User: How does a binder grip a helical surface where greasy side chains lie among charged ones? It has to cover the former without stranding the latter. The target is a helix-turn-helix protein from Flavobacterium sp. 270.

Target: MIIEHAKIMNITVGNKLKEIRKSQKWSQEDVANYLQISQSLYAQIERGESMYWIDNLESICDVFKILPQQLIRNSVERNIFEKSINLEKIKTYEKTIAEQEIKIAELKKVIKKLKKSA

Starting minibinder: SELLKLYKKGKKRVARMIKRIRKNMKALKKLLKEAKKLDPKDKEVKEVLKEIYFLMRQAKGIFRYLMIVLLMYSVNIDDVEEEERERKGGGGN

Folding the sequences together gives this model.
């Protein structure tokens, strides 16, 4: 459900960015340089082939002067949203985040020990 | 409205989770840098690197999922707020 919606969202975002870029008379290279990514990666974002826009959402929104939710508006419908919110998955991820915090603390200790032995 | 309160509560929970997972991702990146300075032939070093890469991949997936959920909340909150303004103003404007 969310994965299929993410594909639609990638396409929606890519189209919106292309629209704004063209209205500002920017090349793909101009945007890529401003975002400090390759032109190839930026072109993939515009084609809806990359989720990288999620990873750098703040920077992209700053460059394009747009609110994050406005990038995805056309790809989100309320009936789909209510069906796609999985509270059990969110609960599971919250537990996984906590488990990661514990594992990170353990890894810090192991690395410290290994550095001492080196 | 009760719907709006429910959505805003859900958004806040997801936002807090995103903050935590970003912190984990940052910590893992730092640990990876430190671990890469160690002897790559050491079996324990290999296991540490393997665990760090696994946790980083897992964290990235969680982060992307939560960001999508957060954005969906934001759009639907905007929509509900607009619907409430239209309902309140529809008879008096």
């Amino acid at each position: 459900m969310i994965i299929e919606h993410a594909k639609i969202m990638n396409i929606t975002v890519g189209n919106k960015l292309k629209e704004i870029r063209k209205s500002q008379k920017w090349s793909q290279e101009d945007v890529a340089n401003y975002l400090q990514i390759s032109q190839s990666l930026y072109a993939q974002i515009e084609r809806g082939e990359s989720m990288y826009w999620i990873d750098n959402l703040e920077s992209i929104c700053d460059v394009f002067k747009i609110l994050p939710q406005q990038l995805i508006r056309n790809s989100v419908e309320r009936n789909i949203f209510e069906k796609s919110i999985n509270l059990e998955k969110i609960k599971t991820y919250e537990k996984t985040i906590a488990e990661q915090e514990i594992k990170i603390a353990e890894l810090k200790k192991v690395i410290k020990k290994l550095k001492k032995s080196a | 409205s009760e719907l709006l309160k429910l959505y805003k509560k859900g958004k806040k929970r997801v936002a807090r989770m995103i903050k935590r997972i970003r912190k984990n991702m940052k910590a893992l990146k730092k640990l990876l840098k430190e671990a890469k300075k160690l002897d790559p032939k050491d079996k324990e070093v290999k296991e540490v690197l393997k665990e760090i890469y696994f946790l980083m991949r897992q964290a990235k997936g969680i982060f992307r999922y939560l960001m999508i959920v957060l954005l969906m909340y934001s759009v639907n909150i905007d929509d509900v707020e607009e619907e409430e303004r239209e309902r309140k103003g529809g008879g008096g404007n």

Advisor: Every structure and binding effect here is computed, not measured. Each variant is compared with the template, the best design so far.

User: Claim: K12A+E34Q+D42S binds better than the starting template. Agree or disagree?

Advisor: Disagree; predicted binding is far worse. Binder K12 has no steady partner, while E34 and D42 only graze the target. The variant has no reliable pose, and the contacts don't explain the loss.

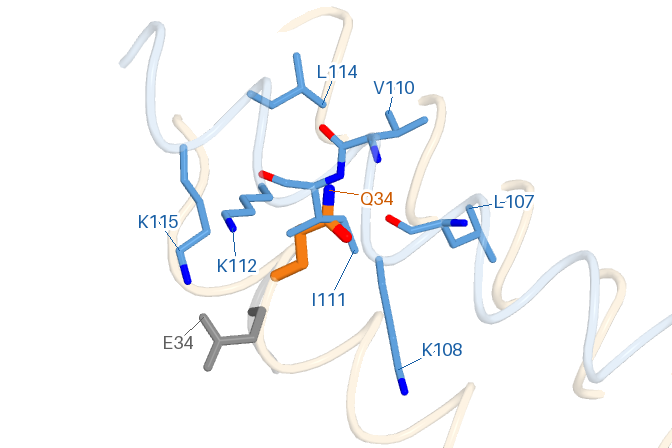
E34Q overlaid on the template's pose, old side chain gray and new orange, with target residues including I111 and K115 in blue. These views use one predicted model apiece and draw its polar contacts as dashes; the text goes by what most predictions agree on, which may be fewer bonds.

User: Suppose Y7D+V45W+Y65F+L71Y is introduced. What happens?

Advisor: Modelled binding weakens greatly, with no dependable pose. In the template, Y7 meets target F81, Y65 meets target Y93, and L71 nestles against target W53, L57, P68 and I72. Disturbing any of these could be responsible.

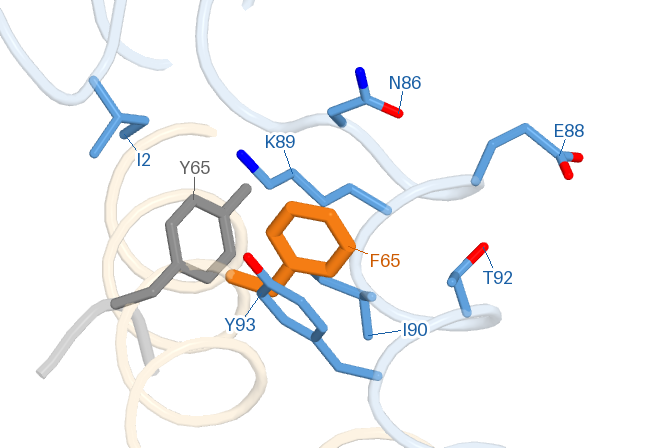
Y65F overlaid on the template's pose, near target I2, K89 and Y93.

User: Would K11F+E34Q+V48T+E51V bind better or worse?

Advisor: Neither; the prediction is about the same. Binder T48 keeps target I111 but loses L107 and V110. Binder L31 and I52 pick up L107, perhaps compensating.

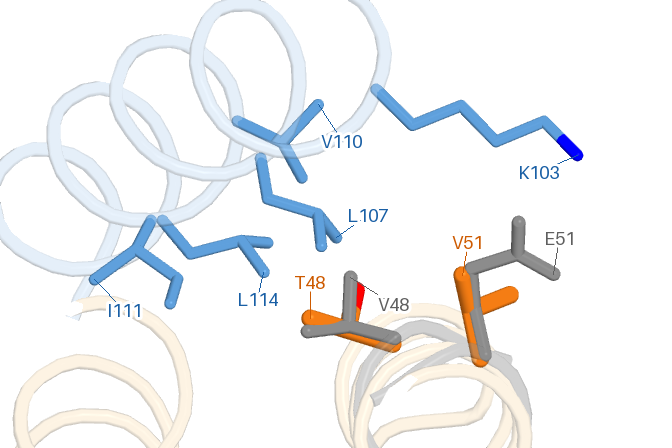
V48T+E51V near target L107, V110 and I111.

User: With V48T+M72Q+K88A, is the binder stronger or weaker?

Advisor: Comparable, as computed. Binder M72 lies against target I2, H5, M9, V76 and F81, whereas glutamine only skims the surface, suggesting that methionine's contacts are dispensable.

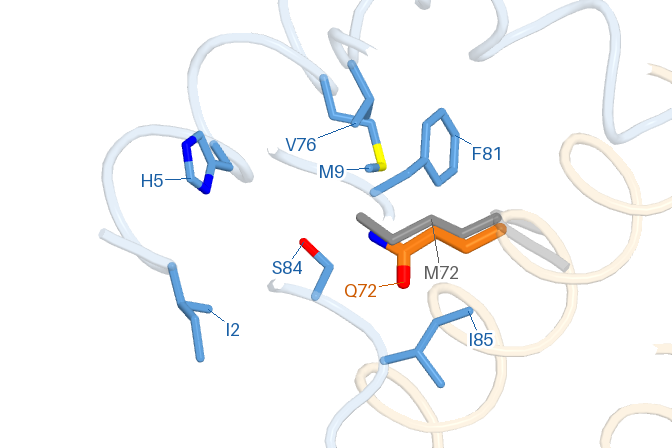
M72Q near target H5, M9 and F81.

User: How does L31V+E51R+R64T+M72L affect the favourability of binding?

Advisor: It is predicted to hold steady. Binder R64's salt bridge to target D55 disappears, but binder K60 forms one instead, possibly offsetting the loss.

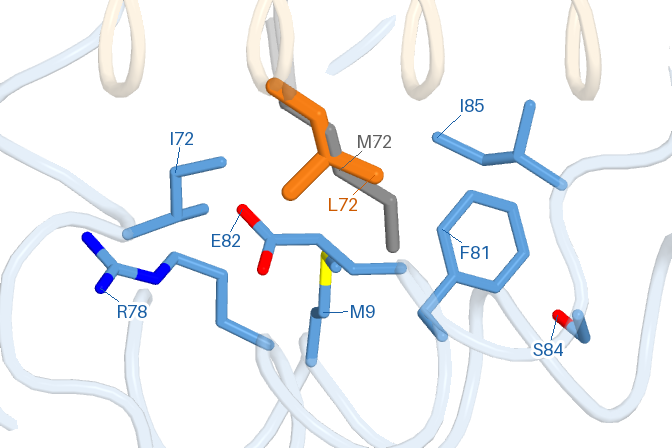
M72L near target I72, F81 and I85.

User: Claim: L38F+L55F+Y65D beats the template. Agree?

Advisor: Disagree; modelled binding is about equal. Both phenylalanines keep most of the leucines' partners. Binder D65 gives up target I2 and K89 but hydrogen-bonds to Y93.

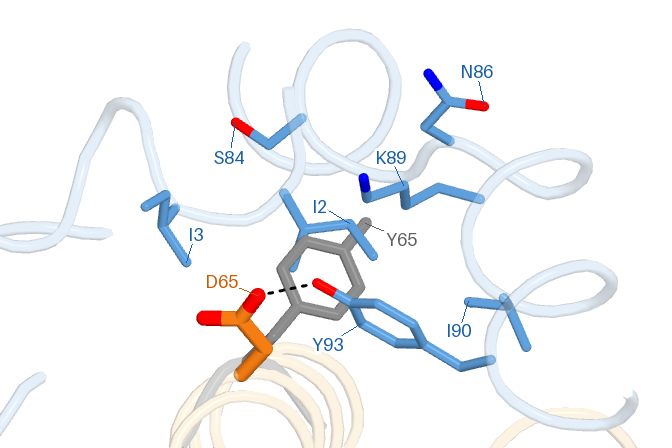
Y65D near target I2, K89 and Y93.

User: Suppose the binder carries N24D+F63Y. What follows?

Advisor: Little change is expected. Binder D24 keeps a hydrogen bond to target Q100, loses one to I97's backbone and sits near like-charged E101, apparently at little cost. Either ring at binder position 63 makes only glancing contact.

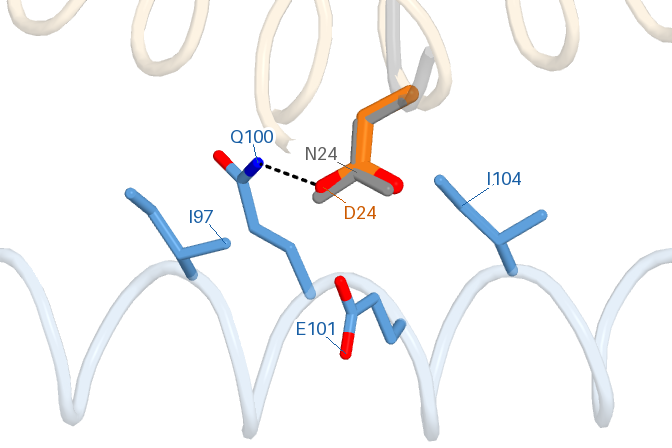
N24D near target I97, Q100 and E101.

User: Does K60R+E83D bind better or worse?

Advisor: About the same, by prediction. Binder D83, though shorter, still pairs with target R78, and position 60 loses only a marginal contact with target D55.

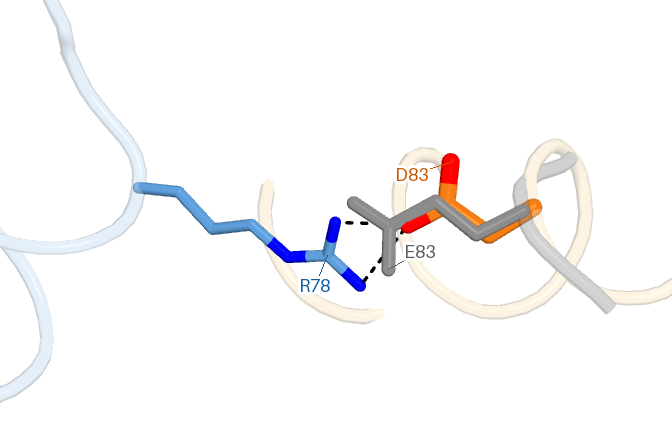
E83D beside target R78.

User: Would you call M72K+N76L stronger or weaker?

Advisor: Neither, in the model. Binder K72 leaves target I2, H5 and M9 and hydrogen-bonds to S84. Binder L76 keeps asparagine's target partners, R78 and F81, and adds E82.

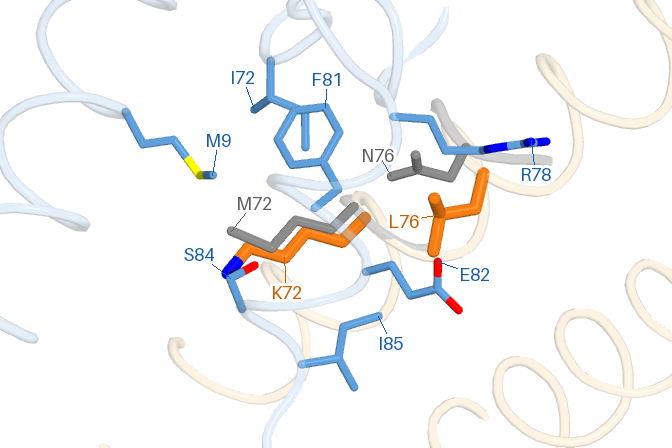
M72K+N76L near target R78, F81 and S84.

User: What does A27I+V45F+L55Y+R64M do to the favourability of binding?

Advisor: It is predicted to drop sharply, and no trustworthy pose emerges. Methionine cannot reproduce binder R64's salt bridge to target D55, though the R64T variant tolerates that loss. The other, bulkier substitutions might crowd the target helix running past Q100, I104 and L114.

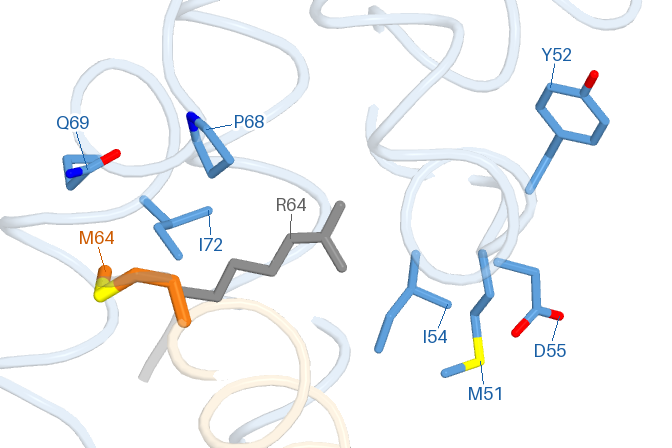
R64M overlaid on the template's pose, near target M51 and D55.

User: Claim: E34D+E44L+I68M is a better binder. Agree?

Advisor: Disagree; it computes as about equal. Binder D34 gains a salt bridge to target K115, while L44 keeps glutamate's partners. Binder M68 stays on target M9 and I54, trading I2 for A6 and M51.

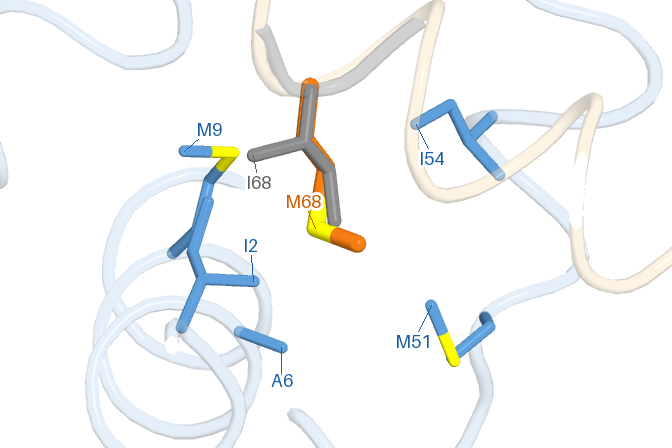
I68M near target A6, M9, M51 and I54.

User: Suppose Y73L+N76L is introduced. What happens to binding?

Advisor: It is predicted to improve, and this becomes the template. Binder L73 touches target F81 as tyrosine does, while binder L76 adds target V76 to R78 and F81. Leucine plausibly suits this largely greasy patch better than a polar amide. Yet N76L brings no gain alongside M72K, so neither substitution earns sole credit.

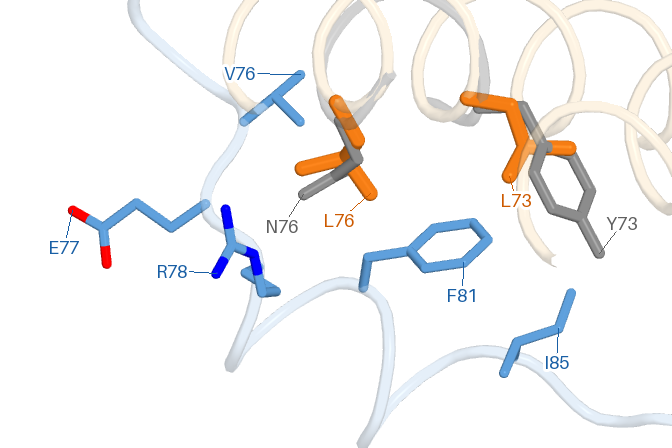
Y73L+N76L near target V76, R78 and F81.

User: Would K9R+M25R+R64Y+S74L bind better or worse than that template?

Advisor: Better, as modelled, and all four carry forward. Binder Y64 swaps arginine's salt bridge with target D55 for a hydrogen bond while still covering M51 and I54. Binder R25 now pairs with that aspartate, where methionine has no steady contact. Binder L74 rests on target Q69, which serine only brushes, and binder R9 has no steady partner. Dividing packing and charge pairing between residues may help.

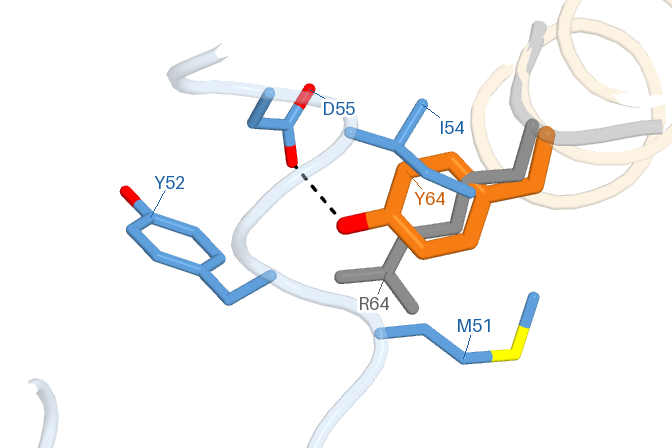
R64Y near target M51, I54 and D55.

User: If K8Q+M17A+M72A is made, is the result stronger or weaker?

Advisor: Stronger by prediction, making it the new template. Binder A17 gives up methionine's packing on target I90 and Y93 and scarcely reaches E94 and I97. Binder A72 keeps only target F81, and Q8 has no steady partner. Elsewhere, binder Y65 gains a hydrogen bond to the backbone of target S84. Smaller side chains may let the helices settle better, but the contacts don't establish that.

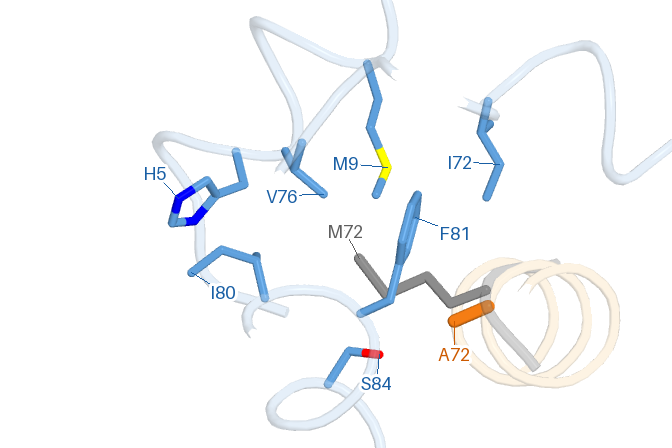
M72A near target H5, M9, V76 and F81.

User: How is the favourability of binding affected by E34Q+I52K+L71F?

Advisor: It falls steeply in the model. Binder Q34 loses the salt bridge that E34 now makes with target K115. Binder K52 puts a charge near target L107, and binder F71 loses target P68. Binder I68 also slips off target I54, hinting that the ring fits poorly, though any of the three could contribute.

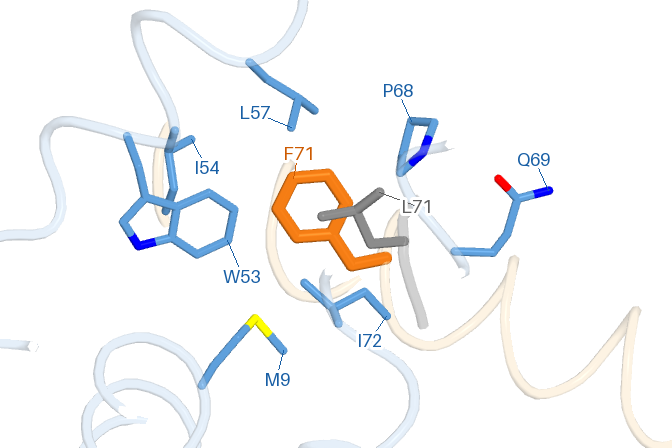
L71F near target W53, L57, P68 and I72.

User: Claim: L74W+L76Q improves on the template. Agree?

Advisor: Disagree; expected binding is much worse. Binder W74 reaches target P68 while binder L71 loses it, and binder Y65 loses its hydrogen bond to target S84. Binder Q76 hydrogen-bonds to target R78 but puts an amide beside F81. Crowding or added polarity may be the cause.

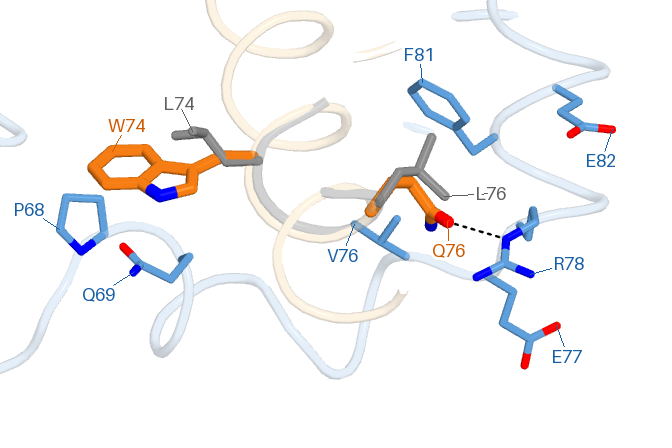
L74W+L76Q near target P68, Q69, R78 and F81.

User: Suppose R20K+V48A+D79A is made. What happens?

Advisor: Predicted binding weakens greatly. Two salt bridges vanish, binder R20 to target E101 and binder D79 to target R73. Binder A48 also loses valine's packing on target L107 and I111. These losses probably add up.

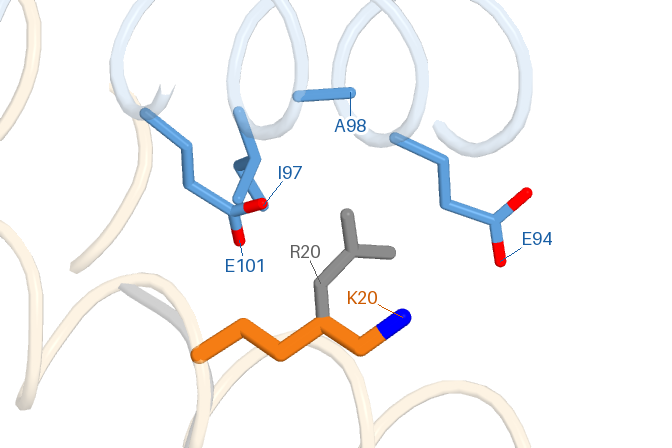
R20K near target I97 and E101.

User: Which design is best overall?

Advisor: The one combining Y73L+N76L, K9R+M25R+R64Y+S74L and K8Q+M17A+M72A. It is predicted to bind far better than the start, with a confidently modelled interface.

Final sequence: SELLKLYQRGKKRVARAIKRIRKNRKALKKLLKEAKKLDPKDKEVKEVLKEIYFLMRQAKGIFYYLMIVLLALLVLIDDVEEEERERKGGGGN

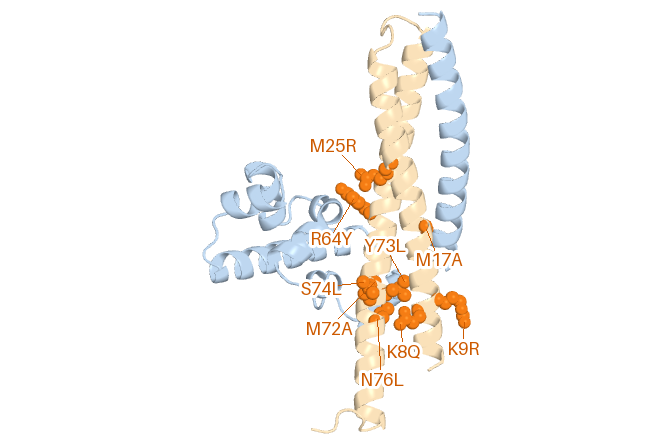
The final complex, target pale blue and binder pale orange, with substituted side chains as orange spheres.

User: What does this target want from a binder?

Advisor: The predictions favor hydrophobic cover of two surfaces. Binder I21, L28, L31, V48 and I62 follow the target helix bearing Y93, I97, I104, L107 and I111. Binder Y64, I68 and L71 cover the region around target M51, W53 and I54, with V75 and L76 on target F81.

They also favor complementary polar groups nearby: binder R13, R20 and R25 against target E94, E101 and D55; binder E34, D79 and E83 against target K115, R73 and R78; and binder N24 and Q58 hydrogen-bonding to target Q100.

More contact is not always favored, since alanine suffices at binder positions 17 and 72. The predictions caution against aromatics at 45 or 71, tryptophan at 74 with glutamine at 76, and removing salt bridges while trimming V48. Each warning comes from combined substitutions, so individual blame remains uncertain.